# Designing a minibinder against an NlpC/P60 family protein

The target is an NlpC/P60 family protein from Pseudomonadota.

Target sequence: MPYIAGNPRKFVDESVGNGQCVAYARAAAQMPHTAAWQRGTLVKGNLDLQPGTAIATFDDNGHYGNHTDGRSHVAIYLGQDASGIRVLDQWVAHKRDQAGHKITVPQPVHERIILFRKAPRVENNGDNYYVVE

Starting binder: MKIEAIWLLDTGKLYRLSDEELVEFFNKNFDKKFNSIEEVEEFVESKEEESDLKIIVPLETKDGSKINVYLEED

Predicted structure:
């Protein structure tokens, strides 16, 4: 059964939890721990997919969290067109303050597009996204 | 570095622009004069930060509009 966010825009302009993508998706779609996630159907071309559906990248074994060719990523699906998949998600930036100290800055939940492209990193290519079940 | 596309958050539209169009876009939308694509690329690079996504540079235009600049990945 897919995980569906009933109000995916609830957290727009806010940072959820530690700011990582999983924290937003779990809050928005009431998802279990990542170890329970199973790779569902391919998102690209699935035009019947309900807005609010949680989608993610998975490794070759169908598990979330492997970093062999990029980073795992999870987002809330809003729609797609020939250019890519529109989603809501969040991530962190690694910045330096004026004193030169490295800091982690959660970015707010925003809409973006994940392009259909031949990117080396798995998370940057919309072709690598599947429904989380 | 090379800019692949610009996505406008307000409209949801994606633009794939030539070097000349990129210079025009940045001159129109930022409080800085850009005379070449190299100056635009230096500006975007100066805003690039290490992040989980790595290829997206979020920017805010002078009038407050939010955009995402997508970089080509090597």
């Amino acid at each position: 059964m897919p995980y569906i966010a009933g109000n995916p825009r609830k957290f727009v302009d806010e940072s959820v939890g530690n700011g990582q993508c999983v924290a937003y998706a779990r809050a928005a779609a009431q998802m279990p721990h990542t170890a329970a996630w199973q790779r569902g159907t391919l998102v690209k071309g699935n035009l019947d997919l309900q807005p609010g559906t949680a989608i993610a990248t998975f490794d070759d074994n169908g598990h979330y969290g492997n970093h062999t060719d990029g980073r795992s990523h999870v987002a809330i699906y809003l729609g797609q067109d020939a250019s890519g998949i529109r989603v809501l998600d969040q991530w962190v930036a690694h910045k330096r303050d004026q004193a030169g100290h490295k800091i982690t800055v959660p970015q707010p939940v925003h809409e973006r597009i994940i392009l259909f492209r031949k990117a080396p990193r798995v998370e940057n290519n919309g072709d690598n996204y599947y429904v989380v079940e | 570095m090379k800019i692949e596309a610009i996505w406008l958050l307000d409209t949801g539209k994606l633009y794939r622009l030539s070097d000349e169009e990129l210079v025009e876009f940045f001159n129109k939308n930022f409080d800085k004069k850009f005379n070449s694509i190299e100056e635009v690329e230096e500006f975007v690079e100066s805003k690039e930060e290490e992040s989980d996504l790595k290829i997206i540079v979020p920017l805010e235009t002078k009038d407050g509009s939010k955009i995402n600049v997508y970089l080509e990945e090597d």

All structures and binding effects here are computed predictions, and experiments might show otherwise.

## The binder's tail and strands

Against the starting binder, D74F is predicted to leave binding about the same. The binder's last residue only grazes target Pro120, whether as Asp or Phe, so the ring probably has little to bury itself against. The starting binder remains the incumbent, the best design so far.

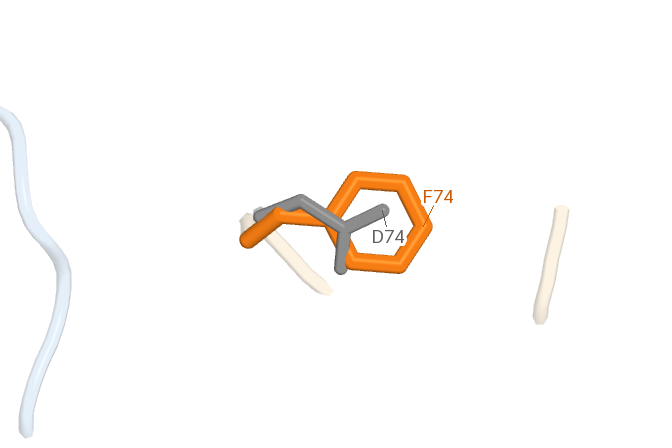
D74F, with the old side chain gray and the new one orange; target residues, blue in close-ups, are too distant to appear here. These views use one predicted model apiece and draw its polar contacts as dashes; the discussion ignores those that don't recur across predictions.

Modelled binding strength for the W7V/I55L/Y70F design is far lower than for the incumbent. Binder Trp7 normally covers target Glu111, Arg112 and Ile113, and binder Ile55 touches target Asn124. Binder Tyr70 rests on target Ile113 and Leu115 and hydrogen-bonds to the Ile113 backbone. The new design cannot be placed reliably. Losing the large indole or the tyrosine hydroxyl could explain this, but neither loss is tested alone.

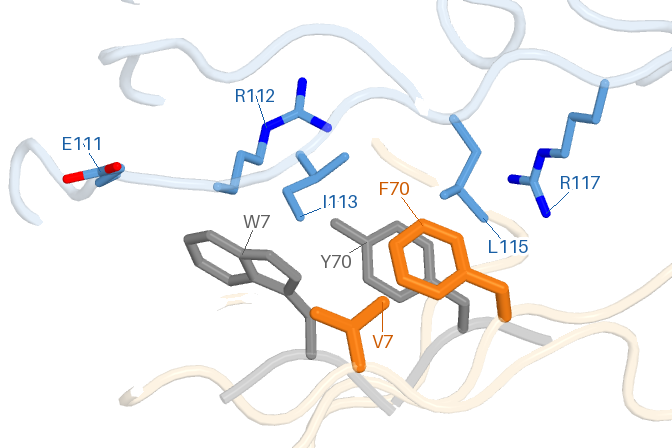
Y70F and W7V beside target Glu111, Arg112, Ile113, Leu115 and Arg117.

## The target's His94 strand and Arg121 loop

With E50Y, the complex is predicted to form more readily. Binder loop residue 50 keeps its backbone hydrogen bond and packing with target His94, and as Tyr it also reaches target Lys95. The ring probably gives the lysine's hydrocarbon stem a broader surface to lie on. This design becomes the incumbent.

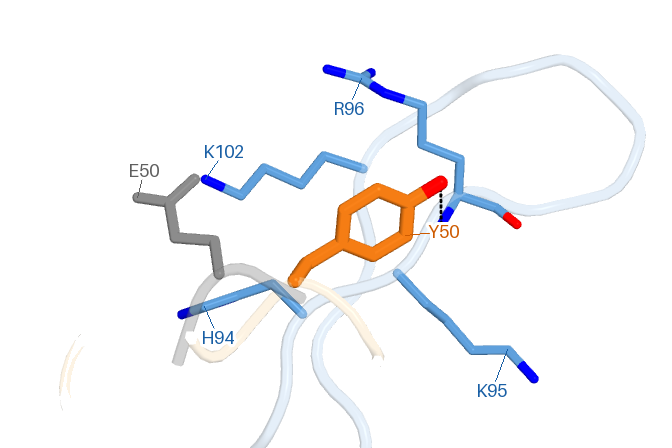
E50Y beside target His94, Lys95, Arg96 and Lys102.

Per the model, I56A/E73V lowers affinity sharply. Binder Ile56 lies against target Arg112, while binder Glu73 forms a salt bridge with target Arg121 and hydrogen-bonds to its backbone and to target Asn124. Alanine offers less packing surface, and a valine side chain cannot make those polar bonds. Either may matter, and no dependable bound arrangement emerges.

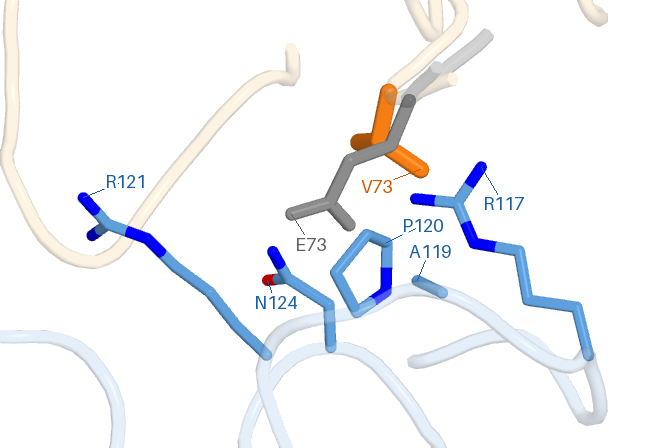
E73V beside target Arg117, Ala119, Pro120, Arg121 and Asn124.

The design carrying E49D/L71M/E73Y is expected to underperform the incumbent. Binder Asp49 adds hydrogen bonds to the backbone of target Lys95 and Arg96, and binder Met71 preserves a backbone bond to target Arg117. Binder Tyr73, however, sits on target Ala119 and Pro120 without the glutamate's polar bonds, a loss that may outweigh the gains.

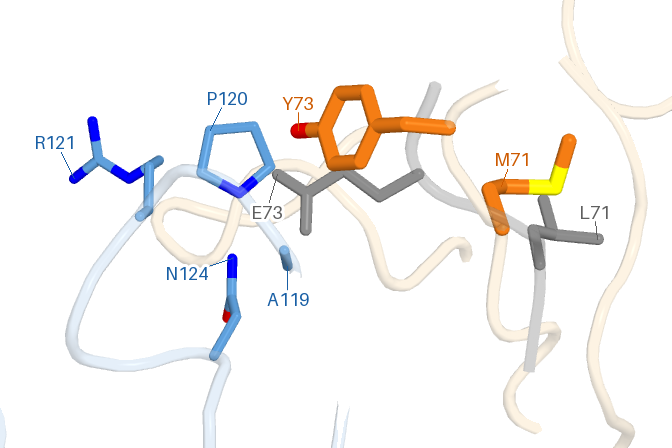
E73Y and L71M with target Ala119, Pro120, Arg121 and Asn124.

## Around target Leu115, Trp91 and Arg112

Should the binder carry L14I/S51V, its predicted affinity falls. In the binder's second strand, Ile14 retains the contact with target Leu115 and adds target Ser83. Binder loop residue 51 makes only glancing contact as either Ser or Val. The contacts do not explain the decline.

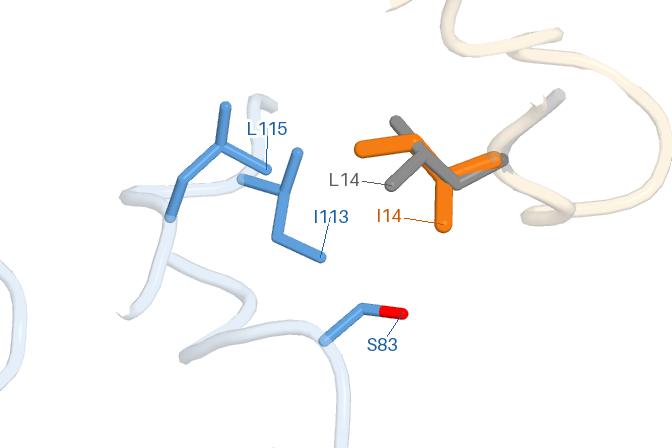
L14I beside target Ser83, Ile113 and Leu115.

Against the incumbent, K54D is predicted to give a far poorer binder. Lys54, in the binder's loop, lies along target Trp91 and Arg112 and forms a salt bridge with target Glu123. With Asp, the model finds no convincing placement. The short acid probably gives up that packing and repels Glu123, although nearby Arg112 might seem to invite a negative charge.

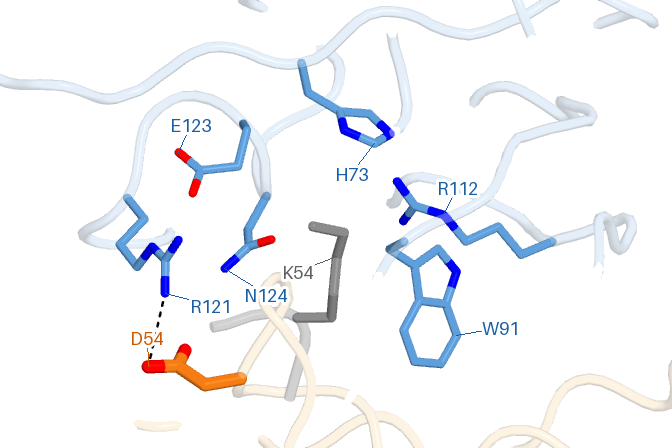
K54D among target His73, Trp91, Arg112, Arg121, Glu123 and Asn124.

Computed binding strength for the E49L/P58R design is higher than for the incumbent. Binder Glu49 touches target Lys95 and shares a backbone hydrogen bond with target His94; Leu49 drops that bond and nestles against target Ala93, Lys95 and Val105, a largely nonpolar surface suited to leucine. In the binder's third strand, Arg58 reaches target Trp91 and His110, where Pro58 has no lasting contact. Either substitution could supply the gain, and both are carried forward.

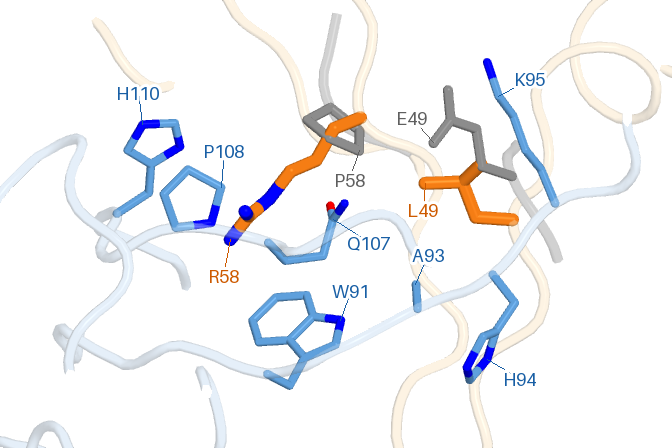
E49L and P58R with target residues including Trp91, Ala93, His94, Lys95 and His110.

With W7F/K54P, the modelled complex forms less readily. Binder Phe7 touches the same residues as Trp7, though with a smaller ring. Binder Pro54 stays against target Trp91 and Arg112 but lacks the hydrogen bond that Lys54 now makes to target His73. Both changes are plausible costs.

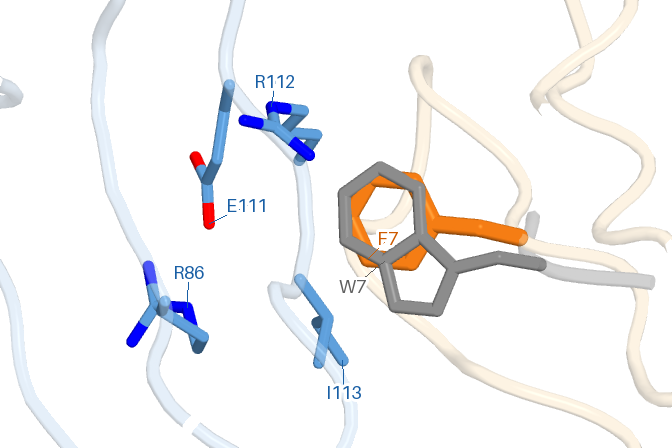
W7F beside target Arg86, Glu111, Arg112 and Ile113.

The model indicates that R58K/E73Q lowers affinity. Binder Lys58 keeps the arginine's packing partners and adds a hydrogen bond to target His110. Binder Gln73 still bonds to target Asn124 but lets go of target Arg121. Neutralizing residue 73 beside this basic loop is the likelier cost, though the design does not isolate it.

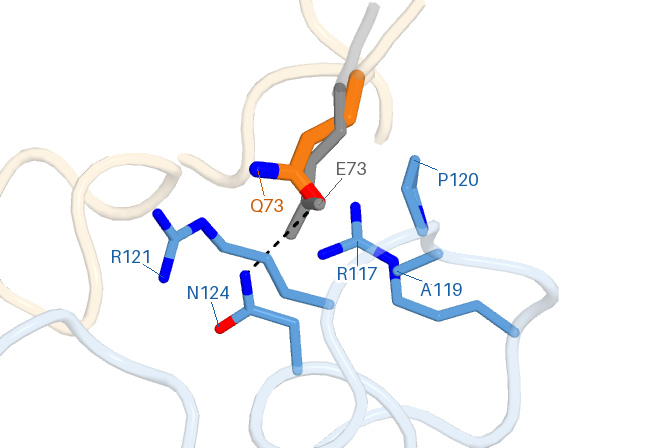
E73Q beside target Arg117, Ala119, Pro120, Arg121 and Asn124.

## The binder loop from residue 49 to 54

The design carrying L9P/D52P/L53K is predicted to outperform the incumbent. Binder Leu53 only skims the target, whereas Lys53 lies against target Trp91 and Arg112, hydrogen-bonds to target His73 and forms a salt bridge with target Glu123. It takes over the site held by binder Lys54, which now sits near the like charge of target Arg121. Lysine seems to suit this site because its long stem can pack while its charged tip finds polar partners, despite the positive Arg112 nearby.

Binder Pro52 meets target Asp69 and Gly70, and its backbone bonds to target Asn124 where that of Asp52 bonds to Arg121. Binder Pro9 gives up a contact with target Glu111. Credit cannot be divided, and all three substitutions enter the incumbent.

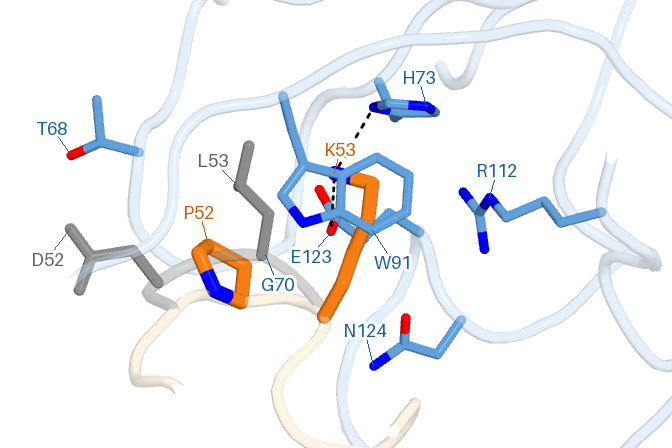
L53K and D52P among target Thr68, Gly70, His73, Trp91, Arg112, Glu123 and Asn124.

Should the binder carry L49F, its affinity is expected to fall steeply. Binder Phe49 loses the leucine's hold on target Ala93, Lys95 and Val105. The whole binder shifts, and its Tyr50 and Pro52 lose packing too. The rigid ring apparently fits this patch less well than a branched aliphatic chain.

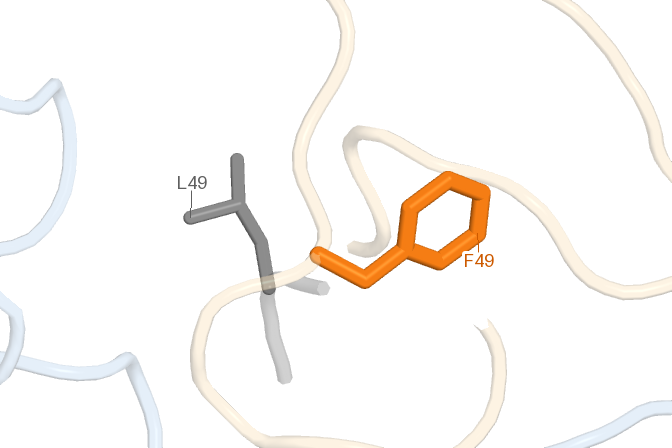
L49F, with the old binder overlaid on the new pose and no target residue near enough to draw.

Against the incumbent, W7Y/P52D/K53M is predicted to make a poorer binder. Binder Tyr7 trades packing on target Glu111 for a hydrogen bond, and binder Asp52 loses the backbone bond to target Asn124. Binder Met53 still touches target Trp91 and Glu123, but without the salt bridge or the bond to target His73. Length alone may not suffice at 53, though the other substitutions could contribute.

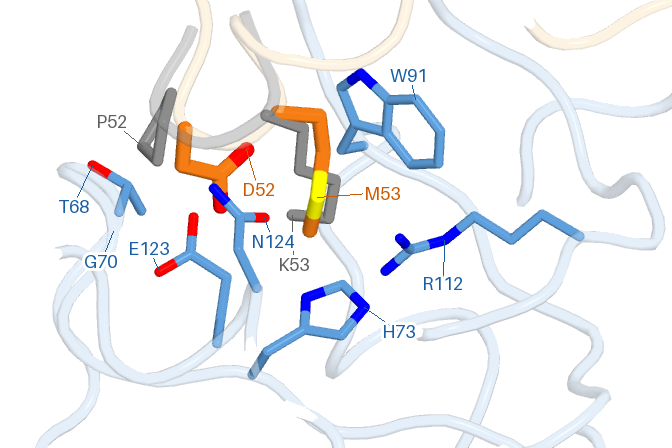
K53M and P52D among target Thr68, Gly70, His73, Trp91, Arg112, Glu123 and Asn124.

Per the model, K53P greatly lowers affinity. Binder Pro53 touches target Glu123 and gains a backbone bond to target Asn124, but loses the salt bridge and all contact with target His73, Trp91 and Arg112. Binder Tyr50 and Pro52 also lose packing. This isolates position 53, although proline may harm the loop's shape as well as remove the lysine's contacts.

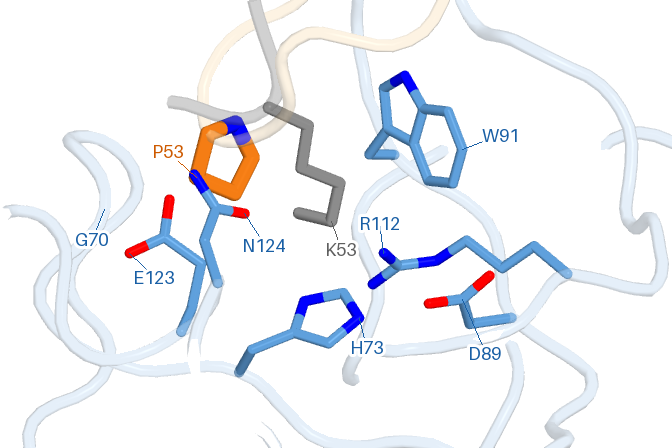
K53P among target Gly70, His73, Asp89, Trp91, Arg112, Glu123 and Asn124.

The design carrying W7F/L49W/K53F falls far short of the incumbent in predicted binding. Binder Phe7 loses target Glu111, while binder Trp49 and Phe53 keep their predecessors' packing partners. Gone are the lysine's polar bonds to target His73 and Glu123, along with binder Pro52's contacts with target Asp69 and Asn124. Touching the same neighbours seems to be no replacement for matching their chemistry, though no one substitution can be blamed.

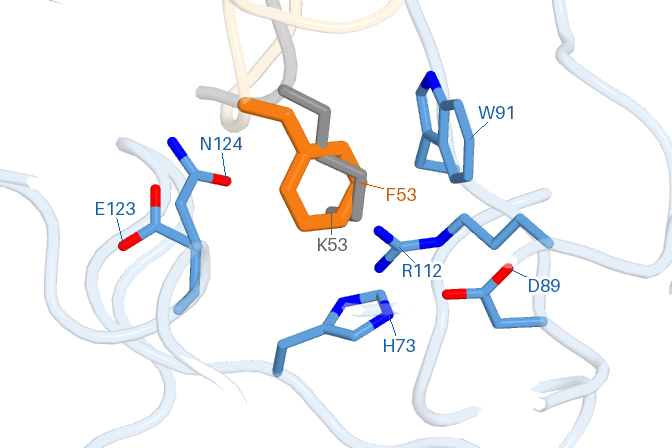
K53F among target His73, Asp89, Trp91, Arg112, Glu123 and Asn124.

Modelled binding strength for the L49F/K54Q design is far lower than for the incumbent. Binder Phe49 keeps target Ala93 but exchanges target Lys95 and Val105 for Gln107, and binder Pro52 loses its contacts. Binder Gln54 removes the like charge beside target Arg121, yet offers no rescue. Since L49F alone is very costly, it is the probable cause here.

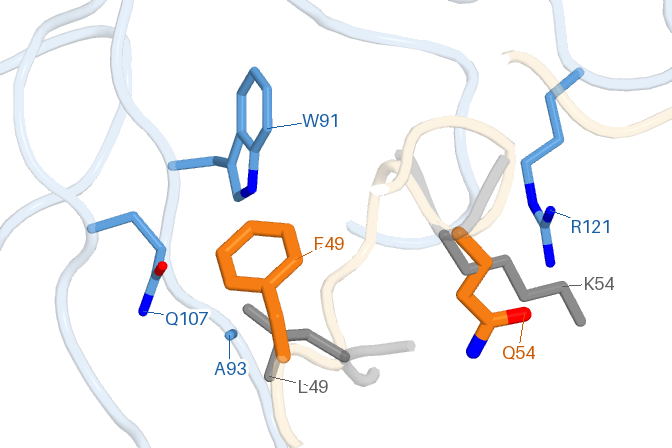
L49F and K54Q with target Trp91, Ala93, Gln107 and Arg121, the old binder overlaid on the new pose.

## The whole interface

The best design carries L9P/E49L/E50Y/D52P/L53K/P58R. It is predicted to bind far better than the starting binder, with a confidently modelled interface.

Final binder: MKIEAIWLPDTGKLYRLSDEELVEFFNKNFDKKFNSIEEVEEFVESKELYSPKKIIVRLETKDGSKINVYLEED

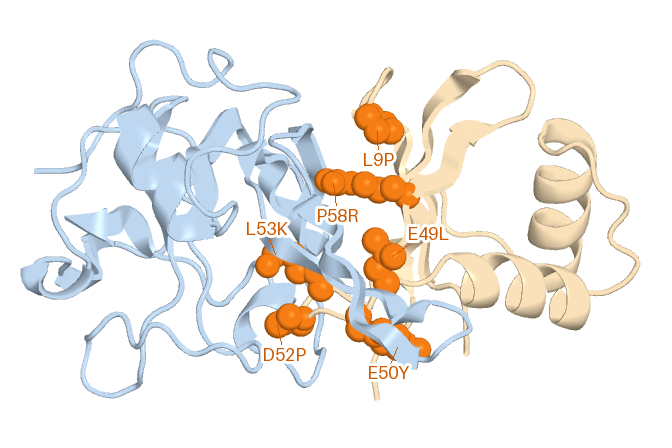
The final complex, with the target pale blue, the binder pale orange and side chains that differ from the start as orange spheres.

The predictions favor a binder loop that combines packing with well-placed polar groups. Position 49 prefers leucine against target Ala93, Lys95 and Val105, and position 50 prefers tyrosine over glutamate along target His94 and Lys95. The site formed by target His73, Trp91, Arg112 and Glu123 favors a lysine, supplied here by position 53. Binder Pro52 and Arg58 add packing, but their benefit is never isolated.

On evidence from combined substitutions only, the predictions also favor keeping the binder's large aromatics Trp7 and Tyr70 over target Glu111 to Leu115, its nonpolar Ile56 against target Arg112, and its acidic Glu73 beside target Arg121 and Asn124. They most clearly disfavor phenylalanine at binder position 49, proline at 53, and aspartate in place of a lysine facing target Glu123.